# Shaping a minibinder against RsfS

Our target was RsfS from Bacteroidota, a ribosomal silencing factor that keeps the two ribosomal subunits from joining. Its site spanned strands, loops and a helical stretch, mixing aromatic and aliphatic side chains with charged ones.

The target sequence: MDKLIETIVSAIEDKKGKNIVSLDLSGFDGAICSHFVVCNADSTTQVCAIAAEIEEKVFEKLGEKVWRIEGQQNGVWVAMDYVDVVVHIFQTELRSFYKLEELWADAPLVKYEYEE

The starting binder, 78 residues long: MTRRTARHIAELVDGLRGPESIRILVSGSLIALSRSYEDRMEVLRVLNARRAAGASRDEIVEALVPAIEELVEKARRQ

The two are predicted to dock like this:
């Protein structure tokens, strides 16, 4: 049960994050985590707001503390390491530029839609 | 995934402007392979040295492969 991923996705949706997907990396021997969750937002301010909401909601609902956050200063690509899951929050223009999903194109992908 | 990641970095770096964008590419491309920021930055050092020497894309890939293999091996020990 990926309650962690569900909580992360809910937090992203609460802050209007876009194009939410998860990638299942568990089939790749060298990968240090089981999943990526990827989304984007149109401004660096919104990227940082999504990161803050994820941190707050995951700790509030699950008691899980993020192990490390990288990129908060840039607001272009923020990575939040929850050990089994790494969240990637991109500014919209940069998501296709860094091509993270192409690097992991063989990973099973789930698209998330708006909640009801 | 080592060679694929090396190629990914080598193919994208020429389109980036400025050292911060290159650092972001390298760190983000390697985060699935190593939780250690310091180890990922060692790969960046190798990349920067080869680019400064005028290395071709293929030469960069061949230099990055062993650097990423070492990063992966260190991650297994940690």
């Amino acid at each position: 049960m990926d309650k962690l991923i569900e909580t992360i996705v809910s937090a992203i949706e609460d802050k209007k994050g876009k194009n939410i997907v998860s990638l299942d990396l568990s089939g790749f021997d060298g990968a240090i985590c089981s999943h990526f969750v990827v989304c984007n937002a149109d401004s660096t301010t919104q990227v940082c707001a999504i990161a803050a909401e994820i941190e707050e909601k995951v700790f509030e609902k699950l008691g899980e503390k993020v192990w490390r956050i990288e990129g908060q200063q840039n607001g272009v690509w923020v990575a939040m390491d929850y050990v089994d899951v790494v969240v990637h929050i991109f500014q919209t223009e940069l998501r296709s530029f860094y091509k993270l999903e192409e690097l992991w194109a063989d990973a099973p992908l789930v698209k998330y839609e708006y909640e009801e | 995934m080592t060679r694929r990641t090396a190629r990914h970095i080598a193919e994208l770096v020429d389109g980036l402007r400025g050292p911060e964008s290159i650092r972001i590419l390298v760190s983000g491309s390697l985060i699935a392979l190593s939780r250690s920021y310091e180890d990922r930055m060692e790969v960046l050092r190798v990349l920067n040295a080869r680019r400064a020497a005028g290395a071709s894309r293929d030469e960069i890939v061949e230099a990055l492969v062993p650097a990423i293999e070492e990063l992966v091996e260190k991650a297994r020990r940690q």

At the outset, binder helix 1 lay against target Y98, K99 and L103, while helix 2 reached target F36, W77 and W104. Binder arginines paired with target D29, E70, D81 and D106.

Every structure and binding effect here was computed, not measured. Each variant was made from, and compared with, the best one so far, which we'll call the working design. All substitutions were in the binder.

## A32->S and R35->G

We begin with A32->S and R35->G, predicted to bind far worse. A32 in helix 2 had shared a backbone hydrogen bond with target I32, and loop residue R35 had formed a salt bridge with target D81. The variant could not be placed reliably, and either substitution might have been responsible.

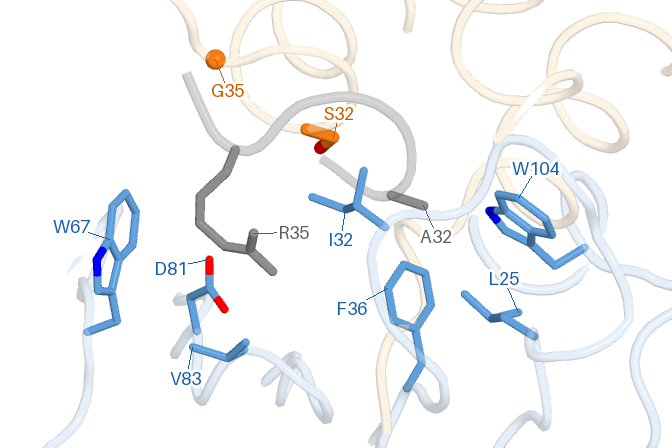
A32->S and R35->G on the earlier pose, with old side chains gray, new ones orange, and target residues including I32 and D81 blue. Only one of the repeated predictions is pictured each time, with dashes for its possible hydrogen bonds; a bond that most other predictions lack is treated as absent in the text.

## L12->A

L12->A brought a large predicted loss. The helix 1 leucine had rested on target Y98 and K99, whereas alanine only grazed target L103, probably too short to cover that patch.

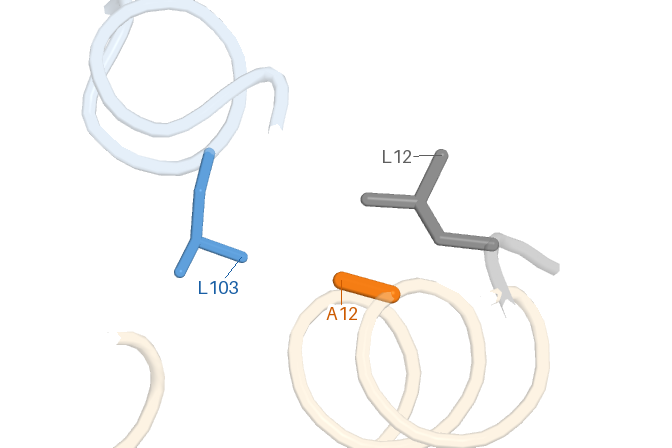
L12->A beside target L103, with the old binder overlaid on the new pose.

## A32->W and R35->H

A32->W with R35->H underperformed badly in silico, leaving no trustworthy binding geometry. Tryptophan may have overfilled alanine's space against target F36 and W104, and histidine lacks arginine's reach and dependable charge.

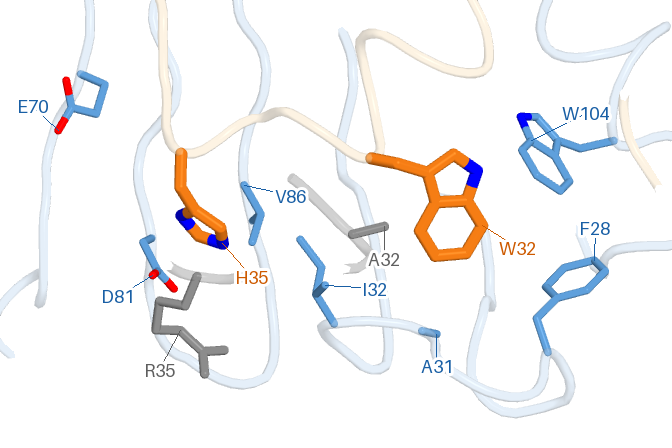
A32->W and R35->H near target I32, D81 and W104.

## I31->L and R76->Q

I31->L with R76->Q made a poorer predicted binder. In helix 2, leucine gave up isoleucine's packing against target F36; in helix 4, glutamine lost the salt bridge to target D29. Shape, charge or both could have mattered.

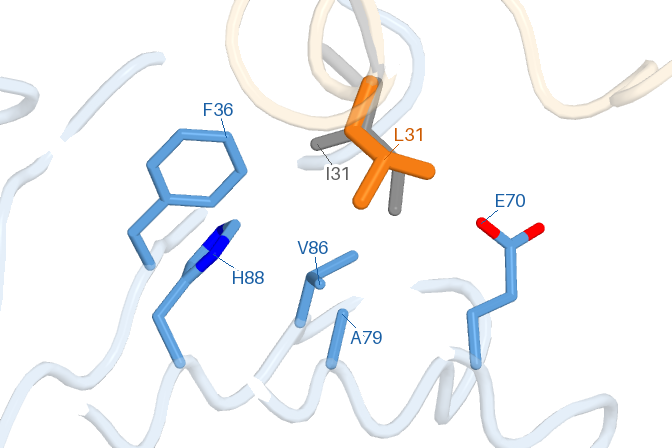
I31->L among target F36, A79, V86 and H88.

## R4->M and L12->Y

With R4->M and L12->Y, predicted binding was much weaker. Methionine in helix 1 traded the salt bridge to target D106 for packing on target F28 and W104. Tyrosine met target L103 instead of Y98 and K99, and the binder shifted.

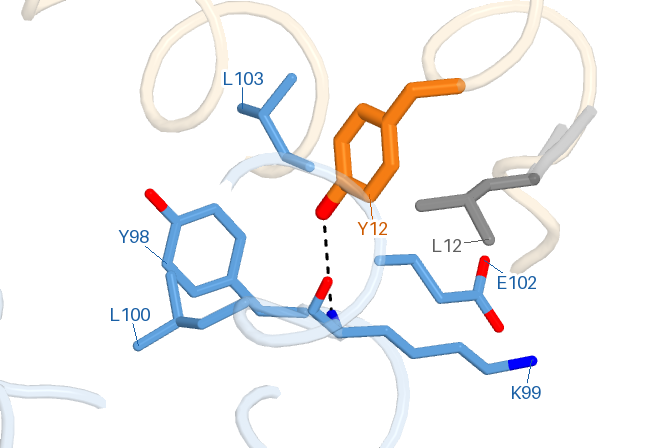
L12->Y near target Y98, K99 and L103, with the old binder overlaid on the new pose.

## L12->Y

L12->Y alone was also predicted to bind far worse. Tyrosine hydrogen-bonded to the backbone of target Y98, but binder M1 and R4 lost their packing against target L103. The larger ring plausibly unseated the start of the chain.

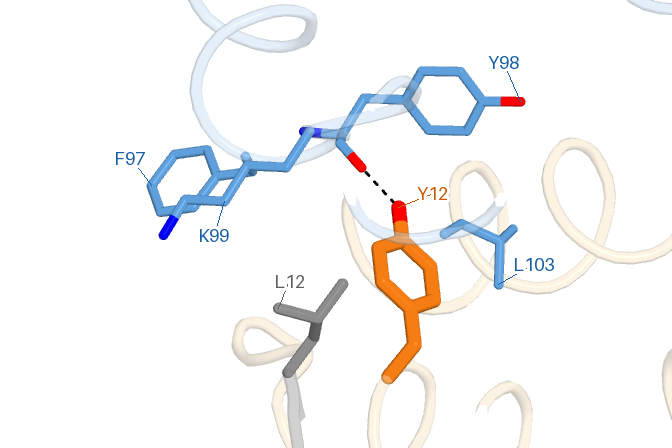
L12->Y with target F97, Y98 and L103, the old binder superimposed on the new pose.

## L25->F

L25->F made a much poorer predicted binder. This helix 2 side chain left target Y98 for W77 and L103, while binder H8 and L12 came away from target K99. The ring may have fitted less comfortably than leucine.

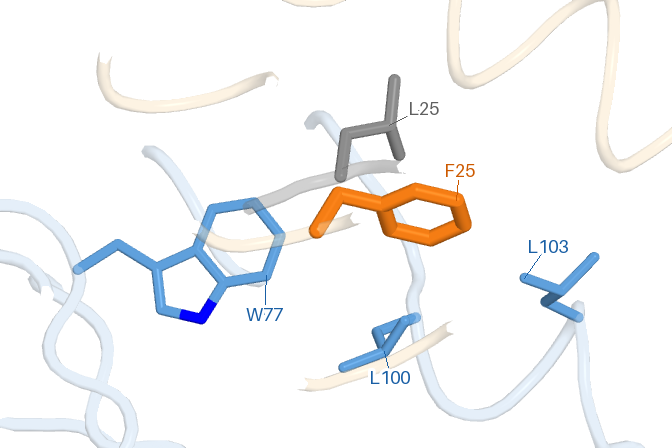
L25->F near target W77, L100 and L103, with the old binder overlaid on the new pose.

## L12->Q and G15->K

L12->Q with G15->K gave a large predicted loss and no dependable pose. Glutamine put a polar group where leucine had covered target Y98, and lysine added bulk where glycine had brushed target F97. Either could have disturbed helix 1.

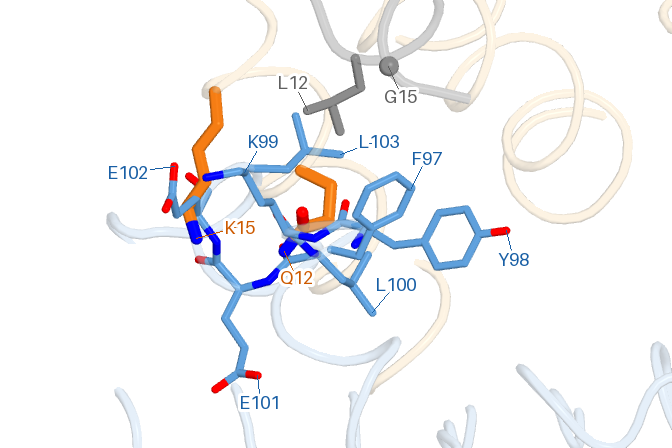
L12->Q and G15->K on the earlier pose, beside target F97, Y98 and K99.

## S34->N and R40->Q

S34->N with R40->Q strongly underperformed in silico, and its placement was uncertain. Loop residue S34 had only skimmed target I32, while R40 in helix 3 had paired with target E70. Losing that charge was a plausible cause, though never tested alone.

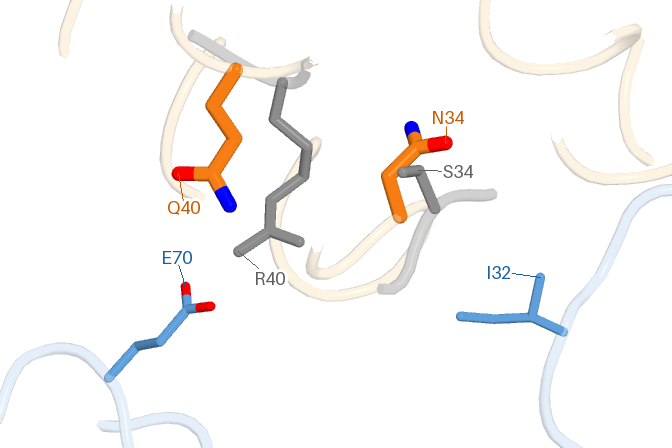
S34->N and R40->Q on the earlier pose, with target I32 and E70.

## E20->R and L25->F

E20->R with L25->F was predicted to bind much worse. Position 20 in helix 2 lost its faint contact with target N74, and this time phenylalanine stayed on target Y98. These contacts did little to explain the loss.

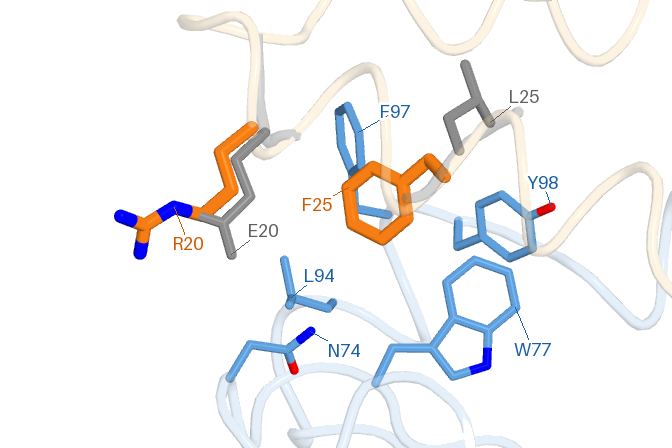
E20->R and L25->F near target N74, W77 and Y98.

## Y37->R

Y37->R left predicted binding far weaker. Yet in helix 3, a glancing contact with target E70 became a salt bridge. Binder R40 also came near target R68, so accumulated positive charge was one possible, uncertain explanation.

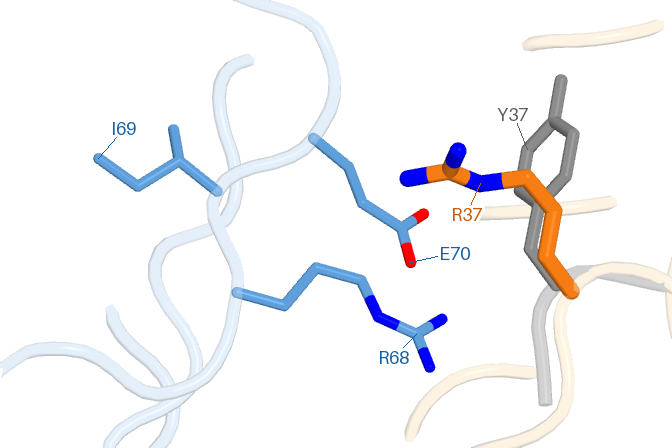
Y37->R beside target R68, I69 and E70.

## M1->K and T5->M

M1->K with T5->M underperformed in silico. The terminal lysine kept target F28 and W104 but lost L103, while the new helix 1 methionine packed against target L103 and W104. A charge beside this nonpolar patch may have outweighed the added packing.

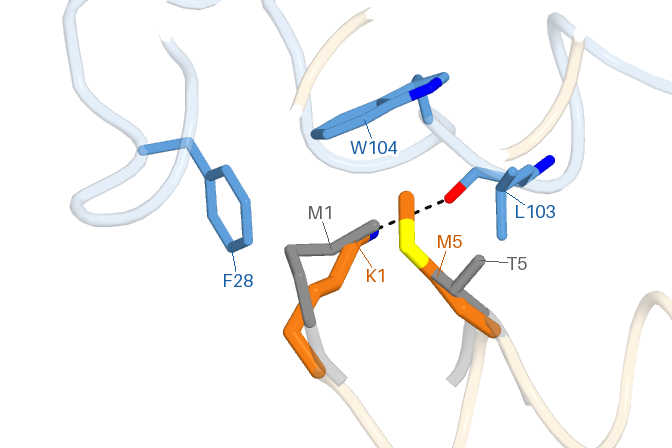
M1->K and T5->M against target F28, L103 and W104.

## R35->M

R35->M produced a large predicted loss, with no convincing docked arrangement. Arginine had lain against target I32 and W67 while bonding to target D81 and the V83 backbone. Methionine offers a long nonpolar chain, so arginine's charged, hydrogen-bonding tip was probably what went missing.

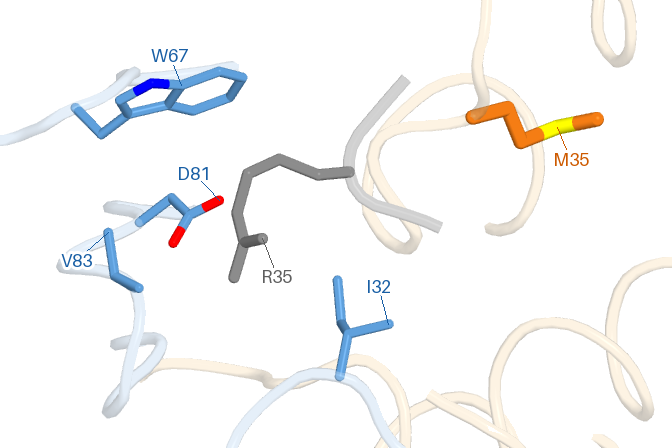
R35->M on the earlier pose, among target I32, W67, D81 and V83.

## I24->M

I24->M was predicted to bind better and became the working design. This helix 2 position kept target W77 and exchanged target Y98 for E70. Binder R4 and R35 gained hydrogen bonds to the target backbone, and binder Y37 settled against target R68. A flexible, unbranched side chain may have let the binder seat better.

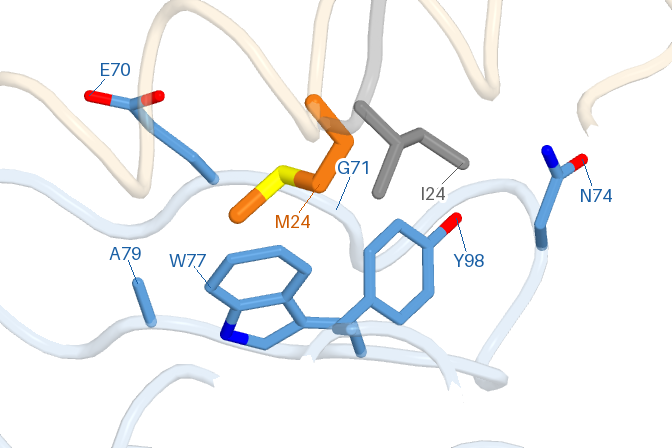
I24->M with target E70, W77 and Y98.

## L25->I and L33->V

Added to that design, L25->I and L33->V gave a predicted loss. Isoleucine only brushed target Y98, where leucine had packed, and position 33 remained marginal near target I32. Both substitutions branch close to the backbone, which may have suited helix 2 poorly.

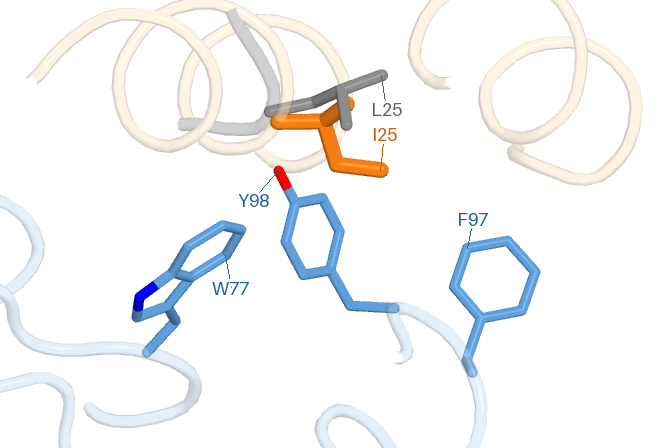
L25->I beside target W77, F97 and Y98.

## M1->F and A32->Y

M1->F with A32->Y made a far poorer predicted binder. Phenylalanine met target F28 instead of L103 and W104. Tyrosine preserved the backbone bond to target I32, but binder R35 lost its bonds to the backbone of target I32 and V83, perhaps through crowding.

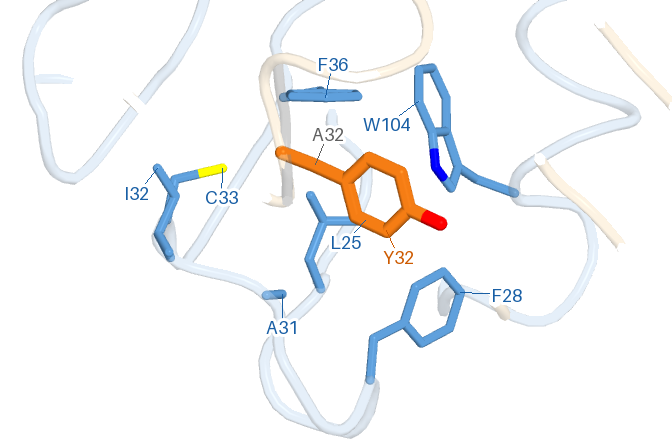
A32->Y among target A31, I32, F36 and W104.

## G15->L and G28->I

Predicted binding was much weaker with G15->L and G28->I, and no reliable complex emerged. G15 had lightly touched target F97, and G28 in helix 2 had sat near target W77 and H88. One or both spots probably lacked room for a side chain.

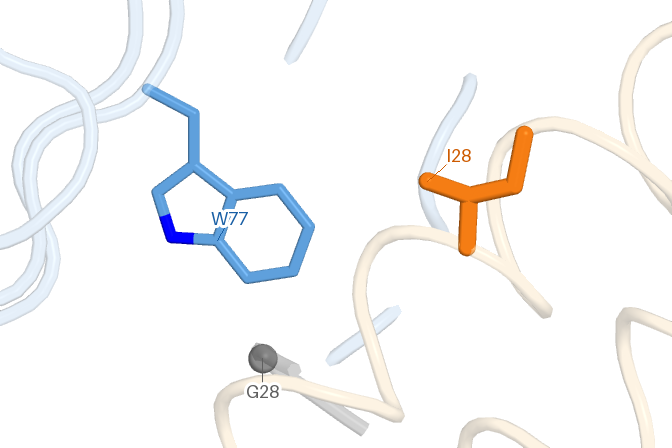
G28->I on the earlier pose, next to target W77.

## H8->Y and I22->E

H8->Y with I22->E outperformed the working design in silico, and both were carried forward. In helix 1, tyrosine kept the hydrogen bond to the backbone of target Y98 and packed on that residue instead of K99, while binder L12 gained target F97. Position 22 in helix 2 had no lasting target contact before or after. Aromatic packing was a tempting explanation, but neither substitution was tested alone.

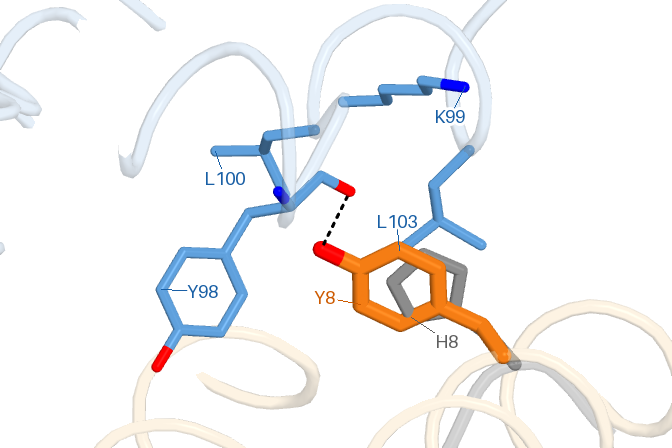
H8->Y beside target Y98, K99 and L103.

## G28->V and I31->N

G28->V with I31->N was predicted to bind far worse and could not be positioned with confidence. Valine added bulk near target W77 and H88, while asparagine replaced a nonpolar contact with target F36 and V86. Crowding and buried polarity were both plausible costs.

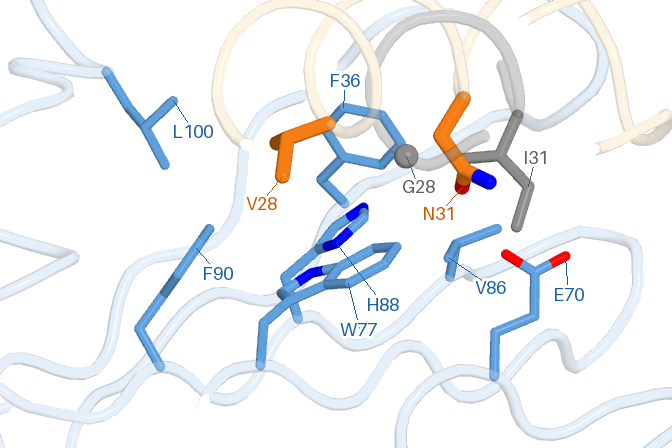
G28->V and I31->N among target F36, W77, V86 and H88.

## What RsfS wants from a binder

The best design overall carried H8->Y, I22->E and I24->M. It was a better predicted binder than the start, with a confidently modelled interface.

Its sequence: MTRRTARYIAELVDGLRGPESERMLVSGSLIALSRSYEDRMEVLRVLNARRAAGASRDEIVEALVPAIEELVEKARRQ

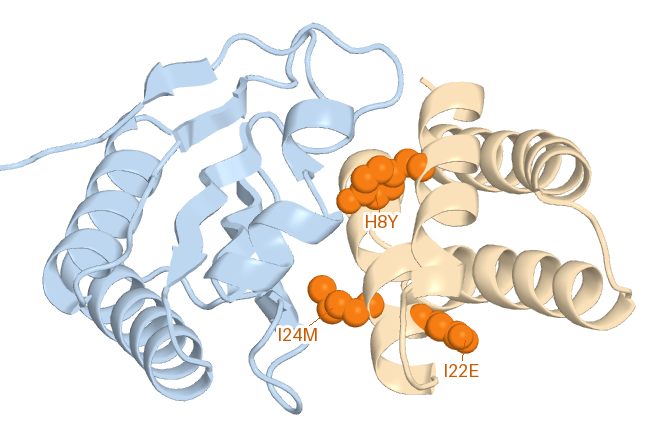
The final complex, with the target pale blue, the binder pale orange, and H8->Y, I22->E and I24->M as orange spheres.

So what should we take away? Around target F97, Y98 and L103, the predictions favored leucines at binder positions 12 and 25, and tyrosine at 8, tested only alongside glutamate at 22. Along helix 2, they favored methionine at 24 against target W77. Paired substitutions also suggested keeping glycine at 28, isoleucine at 31 and alanine at 32, along with methionine at the N-terminus.

Among the binder's polar contacts, R35 had the clearest support, although in the final model it held the backbone of target V83 without the D81 salt bridge. Binder R4, R40 and R76 still paired with target D106, E70 and D29, respectively, and each variant that removed one, always with a second substitution, lost ground.

The predictions disfavored shrinking or enlarging binder L12, an aromatic ring at 25 and arginine at 37, and probably any added bulk at 28 or 32. A new hydrogen bond or salt bridge was no guarantee of a predicted gain.